Target, UpsA domain-containing protein: MPVHLLVPMAGSPLSKRALEHACSMHPGARITVLYVVEDVEESYAARALVGADELEERGRERAEAVFEDARAIAEDHHVPIDTEIVVGKPAREIVAFAVDHDVDQIVVGSHGRSPMSRVLLGSVAQSVVRRAPVPVTVVR

Starting minibinder: SIELEVLEIVPVEFKDDKTGEMVKREVVVFKLGSVAAEDDGGALVFVRLDLLEETLNNPKFKELHGQQHVYQPFKELFKKLNQ

The predicted pose of the binder on its target:
């Protein structure tokens, strides 16, 4: 079985760098790009006004835009990727996905120039690093 | 030929979503790319200390990061921390 890498993406330049790292450094790996649709309190209020079906569709449309960017990066490196959508708190869902799908390593983008003891990583990357039962590569 | 260098061991805490209890653990930080320079570019690799030995021996981890003697400097650091 090839090594399975999980690359959470939210459309930022940092998450694209994470995917570029995975593709260039580990081209033989199985790469899954994960988009997490956040479940926040304002989203609950919006669901009451416009309905859960519309919010889910909008989240999938945003995911599709992110996945188009991911596929372009993967194509440039001649590496296949899989794409997946989950709903919930980003760090929780990233770690849960990694466990549930036998992911070997998580690759995330984040700000920061030092380990988390001196310079804070972004909140999602920091939470993933704290919780994950697999190695986490942070690309800066 | 990627070489990993141990930079530090970082204590971390978080609340377990299933039990509600605070979890305390340590995470080993490895530098990928630039040698020894923490403030330069490059990627960092984080591994839970309690999973470190099995991680370093895992063929999949070795496939990603090579079979360097990556843990030898860490074993020396770990021994110093436990003295």
């Amino acid at each position: 079985m090839p090594v399975h890498l999980l690359v959470p993406m939210a459309g930022s330049p940092l998450s694209k760098r994470a995917l570029e790292h995975a593709c260039s450094m580990h081209p033989g790996a199985r790469i899954t790009v994960l988009y997490v649709v956040e479940d926040v309190e304002e989203s609950y209020a919006a669901r009451a006004l416009v309905g859960a079906d519309e919010l889910e569709e909008r989240g999938r449309e945003r995911a599709e835009a992110v996945f188009e960017d991911a596929r372009a990066i993967a194509e440039d490196h001649h590496v296949p990727i899989d794409t997946e959508i989950v709903v919930g708190k980003p760090a929780r869902e990233i770690v849960a996905f990694a466990v549930d799908h036998d992911v070997d390593q998580i690759v995330v983008g984040s700000h920061g120039r030092s380990p988390m003891s001196r310079v804070l990583l972004g909140s999602v990357a920091q939470s993933v690093v704290r919780r994950a039962p697999v190695p986490v590569t942070v690309v800066r | 030929s990627i070489e990993l260098e141990v930079l530090e061991i970082v204590p971390v805490e978080f609340k377990d979503d299933k039990t509600g209890e605070m979890v305390k653990r340590e995470v080993v930080v490895f530098k990928l790319g630039s040698v020894a320079a923490e403030d330069d570019g490059g990627a960092l690799v984080f591994v839970r200390l309690d999973l470190l030995e099995e991680t370093l021996n895992n063929p999949k981890f070795k496939e990603l990061h090579g079979q360097q003697h990556v843990y030898q400097p860490f074993k020396e650091l770990f021994k110093k921390l436990n003295q």

All structures and binding effects below were predicted by computation, and none was measured.

## Mutant 1

V29I/R48K/P73V was predicted to weaken binding greatly. Binder R48 had only grazed the target, whereas K48 hydrogen-bonded to the backbone of target R130 and A132. Positions 29 and 73 made no steady contact. The cost may have been indirect: binder F14 left target R131, and binder D17 lost its salt bridge to target R92.

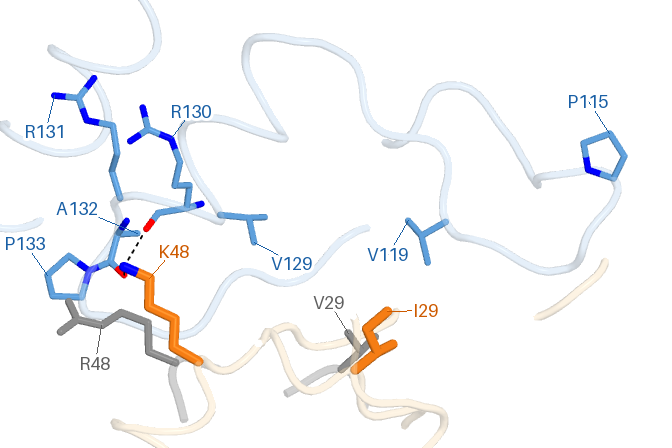
R48K and V29I (old side chains gray, new orange) with target residues (blue) including P115 and R130–P133. Only one of the repeated predictions is pictured each time, with dashes for its possible hydrogen bonds; some don't hold up in repeat predictions, and the text doesn't count them.

## Mutant 2

With L32V/F46I/R48Y, the modelled binder held the target about as before. The smaller I46 kept its backbone bond to target V136 but lost target L121 and V138. Y48 settled against target R130, A132 and P133, possibly compensating.

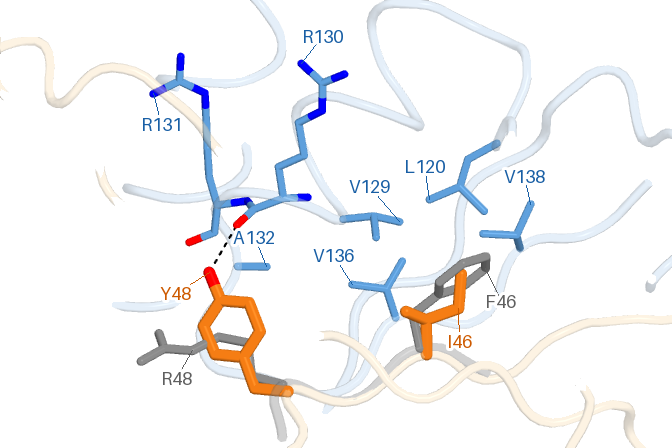
F46I and R48Y with target V129–A132, V136 and V138.

## Mutant 3

Predicted binding under E8Y/E13D/G42N was severely impaired. Y8 reached target R118, D13's backbone bonded to target R130, and N42, like the glycine, bonded to target R140. These contacts did not explain the decline.

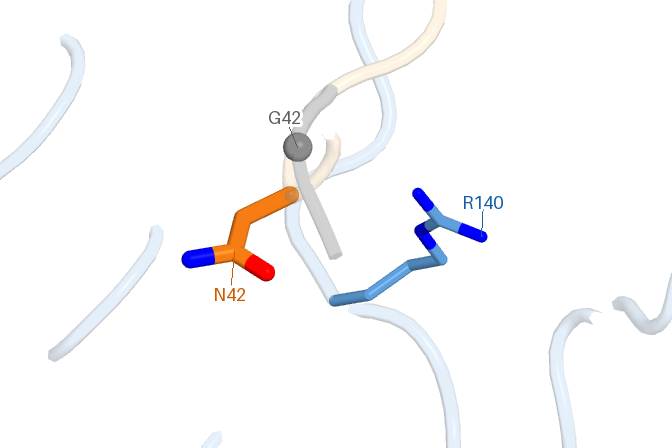
G42N beside target R140.

## Mutant 4

Modelled in complex, K24S/V29I/V45I seemed a much weaker binder. I45 skimmed target P135–T137 as valine had, and the other sites made no steady contact. The F14 and D17 losses of mutant 1 recurred, casting suspicion on the shared V29I, although it was not isolated.

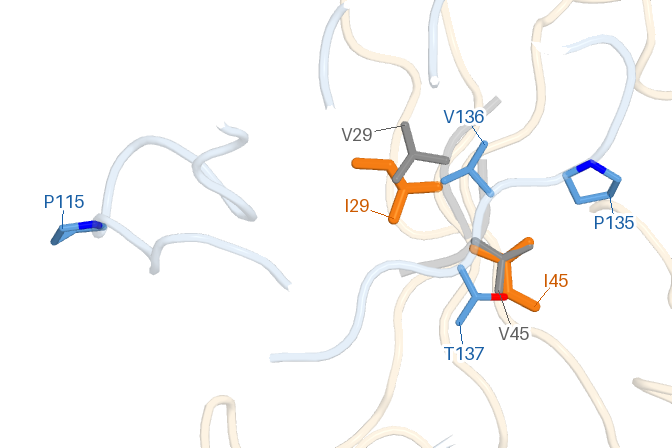
V45I and V29I with target P115 and P135–T137.

## Mutant 5

The computed affinity of L32Q/E63Q/P73V/K80L far exceeded that of the running best, and all four substitutions were carried forward. Little changed locally: Q63 still lay against target V3, Q32 brushed target H21 and T137, and positions 73 and 80 stayed off the interface. Elsewhere, binder R25 and R48 bonded to the backbones of target R130 and R131, and binder L44 met target V119, suggesting an indirect benefit.

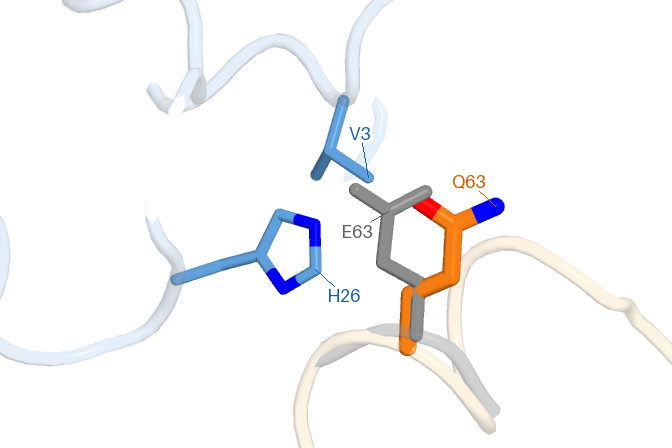
E63Q with target V3 and H26.

## Mutant 6

E8V/R25M/A43I/R48M was expected to bind far more weakly than the running best. Methionine side chains cannot donate hydrogen bonds, and the arginines' bonds to target R130 and R131 vanished, a plausible cause. I43 gained packing with target H21, but the binder shifted, and its residues 12–14 released target R130.

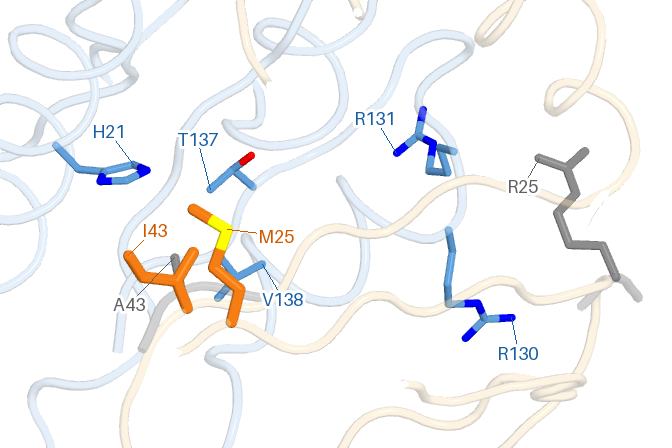
A43I and R25M with target H21, R130, R131, T137 and V138.

## Mutant 7

R25Y/G42W/T55V was predicted to weaken binding. Y25 kept the bond to target R130, V55 stayed against target P135, and W42 gained packing and a backbone bond with target R140. However, binder R48 lost its bond to target R131, which perhaps outweighed those gains.

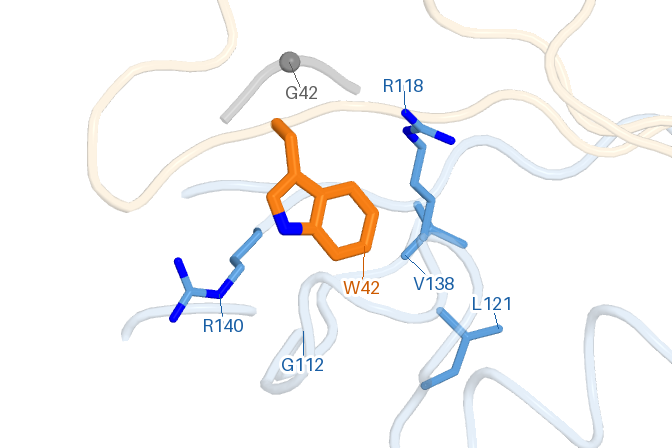
G42W with target R118, L121, V138 and R140.

## Mutant 8

With D17E/A43L/V47E/L64V, computed binding became much looser. The complex could not be placed reliably, so its contacts were unknown. Binder V47 had covered target P135, and binder L64 target V3, L5, M25 and Q105. Adding charge or shortening a side chain could have spoiled these largely nonpolar contacts.

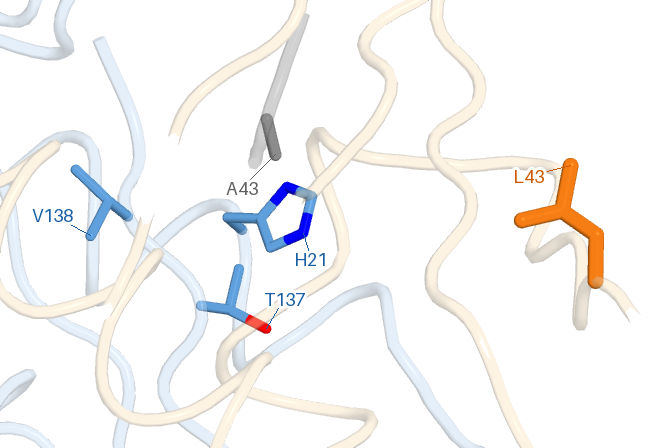
A43L, laid onto the earlier pose, with target H21, T137 and V138.

## Mutant 9

Modelled binding under D17P/R48Y/L51E/H65F was badly impaired. F65 lacked histidine's hydrogen bond to target Q105, and charged E51 only grazed target P133, where leucine had rested. Y48 bonded to target R130 instead of R131, while binder F14 and R25 let go of that stretch. No single loss could be blamed.

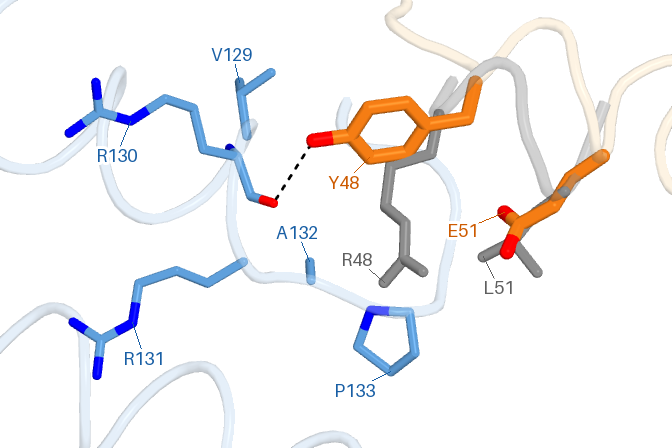
R48Y and L51E with target V129–P133.

## Mutant 10

In the model, Q32L/R48P/L51K/K62I appeared a far weaker binder. P48 touched target P133 but could not donate arginine's bond to target R131, and proline may have strained the strand. K51 largely withdrew from target P133, again suggesting that charge suited this site poorly. L32 and I62 had no steady contact.

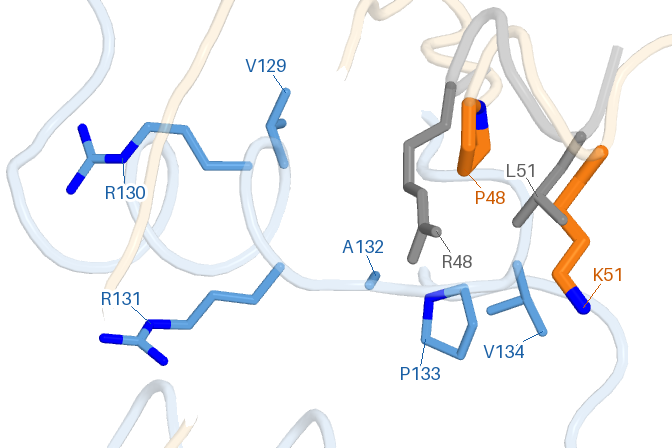
R48P and L51K with target V129–V134.

## Mutant 11

The predicted affinity of L7E/E8D/D39E exceeded that of the running best, which it replaced. The longer E39 reached target H21 with a new hydrogen bond, while positions 7 and 8 left target P115. The binder shifted: its residues 12–14 released target R130, its S1 met target H111, and its I2 paired backbones with target L121. This new N-terminal grip may have contributed.

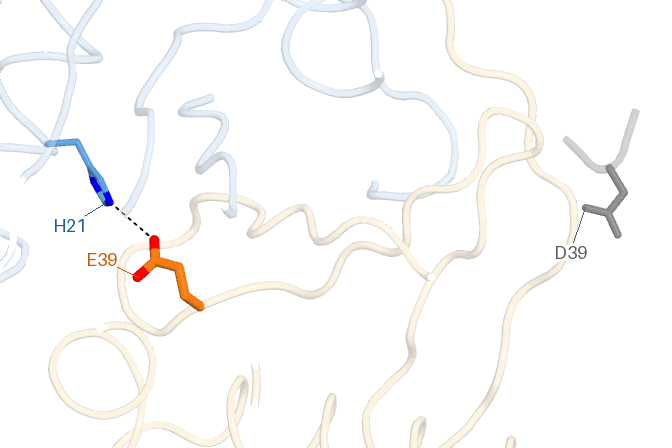
D39E beside target H21, with the old binder laid onto the new pose.

## Mutant 12

H65Y/F78L/K79E was expected to bind about as tightly as the running best and was not kept. Y65 preserved histidine's hydrogen bond to target Q105 and also bonded to target T137, without evident benefit. Positions 78 and 79 remained off the interface.

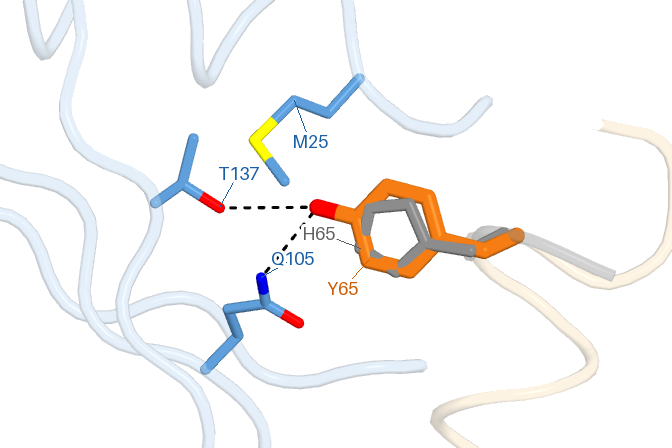
H65Y with target M25, Q105 and T137.

## Mutant 13

F30I/F46V/F61R was predicted to weaken binding sharply. I30 lost target V119, R61 lost target P135, and the pose moved. V46 kept its backbone pairing and target V129, but no longer covered target V119, V136 or V138. The aromatic rings had probably supplied nonpolar coverage that smaller or charged replacements could not.

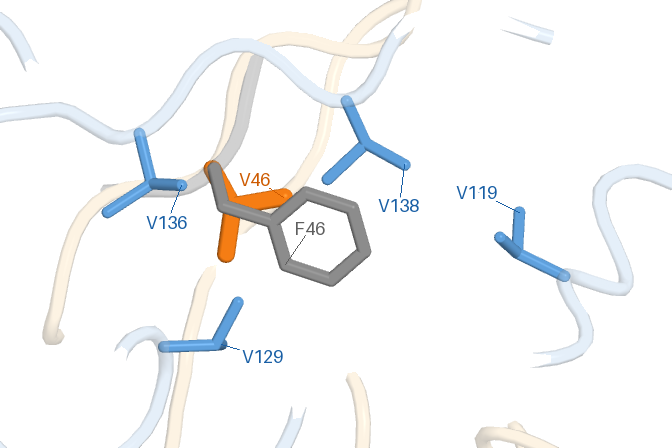
F46V with target V119, V129, V136 and V138.

## Mutant 14

With I2L/R48K/H65Y, the modelled binder held on much as before. L2 reproduced isoleucine's contacts with target L121, S123 and Q126, K48 bonded to the backbone of target R130 instead of R131, and Y65 again bonded to target Q105 and T137. Each apparently preserved its site's chemistry.

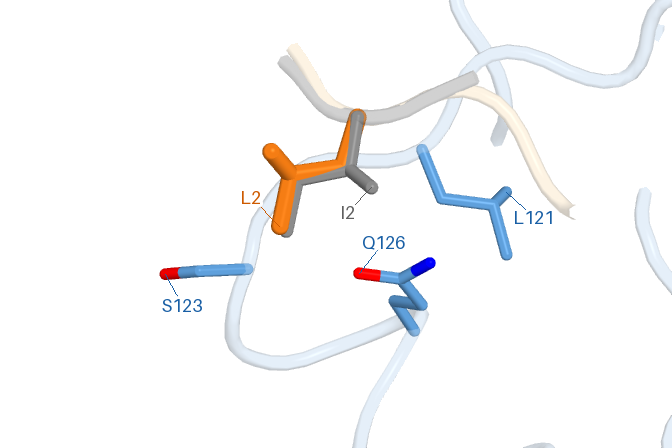
I2L with target L121, S123 and Q126.

## Mutant 15

Computed binding under V6I/E39D/Q63K was roughly preserved. I6 stayed against target S117, and K63 retained target V3 and H26. D39 still bonded to target H21, so glutamate's extra length seemed unnecessary in this pose.

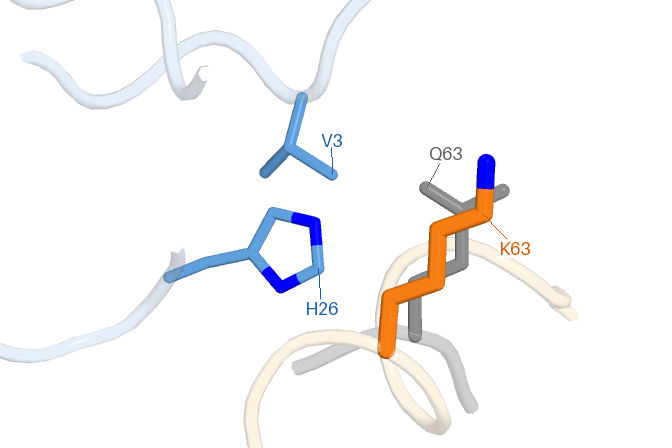
Q63K with target V3 and H26.

## Mutant 16

When modelled, V45N/V47I/T55Y/K60T seemed a much weaker binder, and no dependable arrangement of the complex emerged. Binder K60 had formed a salt bridge with target D104 and bonded to the backbone of target M1 and P2. Threonine lacks that charge and reach, though bulkier I47 and Y55 might also have crowded target P135.

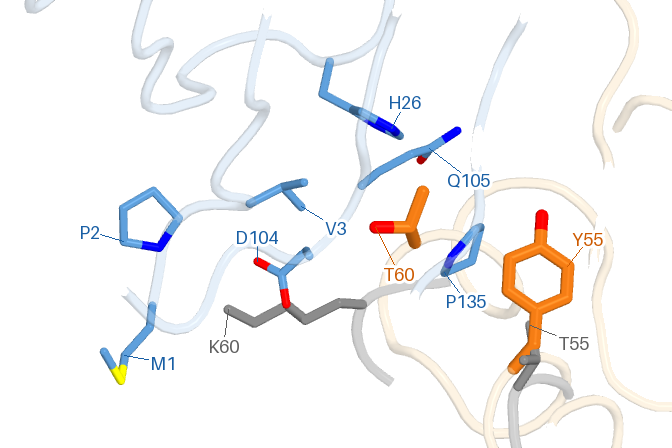
K60T and T55Y with target M1–V3, D104 and P135.

## The resulting design

The best design was mutant 11, carrying L7E/E8D/L32Q/D39E/E63Q/P73V/K80L, and it was predicted to bind far better than the start.

Final sequence: SIELEVEDIVPVEFKDDKTGEMVKREVVVFKQGSVAAEEDGGALVFVRLDLLEETLNNPKFKQLHGQQHVYQVFKELFKLLNQ

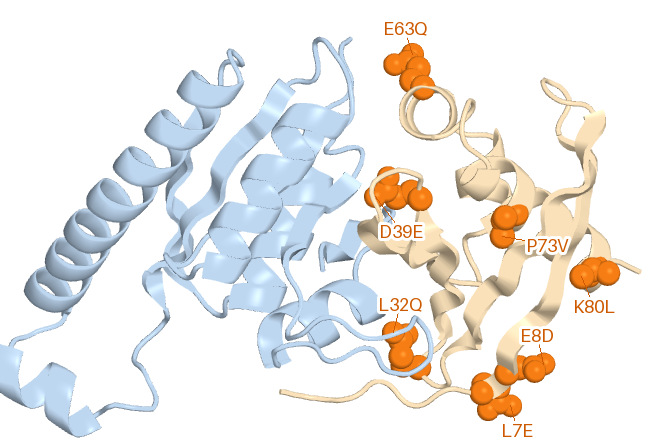
The final complex, with the target pale blue, the binder pale orange and substituted side chains as orange spheres.

The predictions favored a binder strand whose L44 and F46 paired backbones with target V138 and V136. Around it lay nonpolar side chains: binder F30 and F46 on the target's valines, V47 and F61 on target P135, L51 on target P133, and L64 by target V3 and L5. Binder I2 and L4 added backbone pairing with target L121 and V119.

The favored polar contacts were lysine at binder position 60 for target D104, histidine or tyrosine at 65 for target Q105, an acid at 39 for target H21, and a hydrogen-bond donor at 48 for the target's R130–R131 backbone.

The predictions disfavored mutants with charge at binder positions 47, 51 or 61, methionine or proline at 48, isoleucine at 29, or several interface aromatics removed together. Because substitutions always came in groups, each of these preferences remained an inference.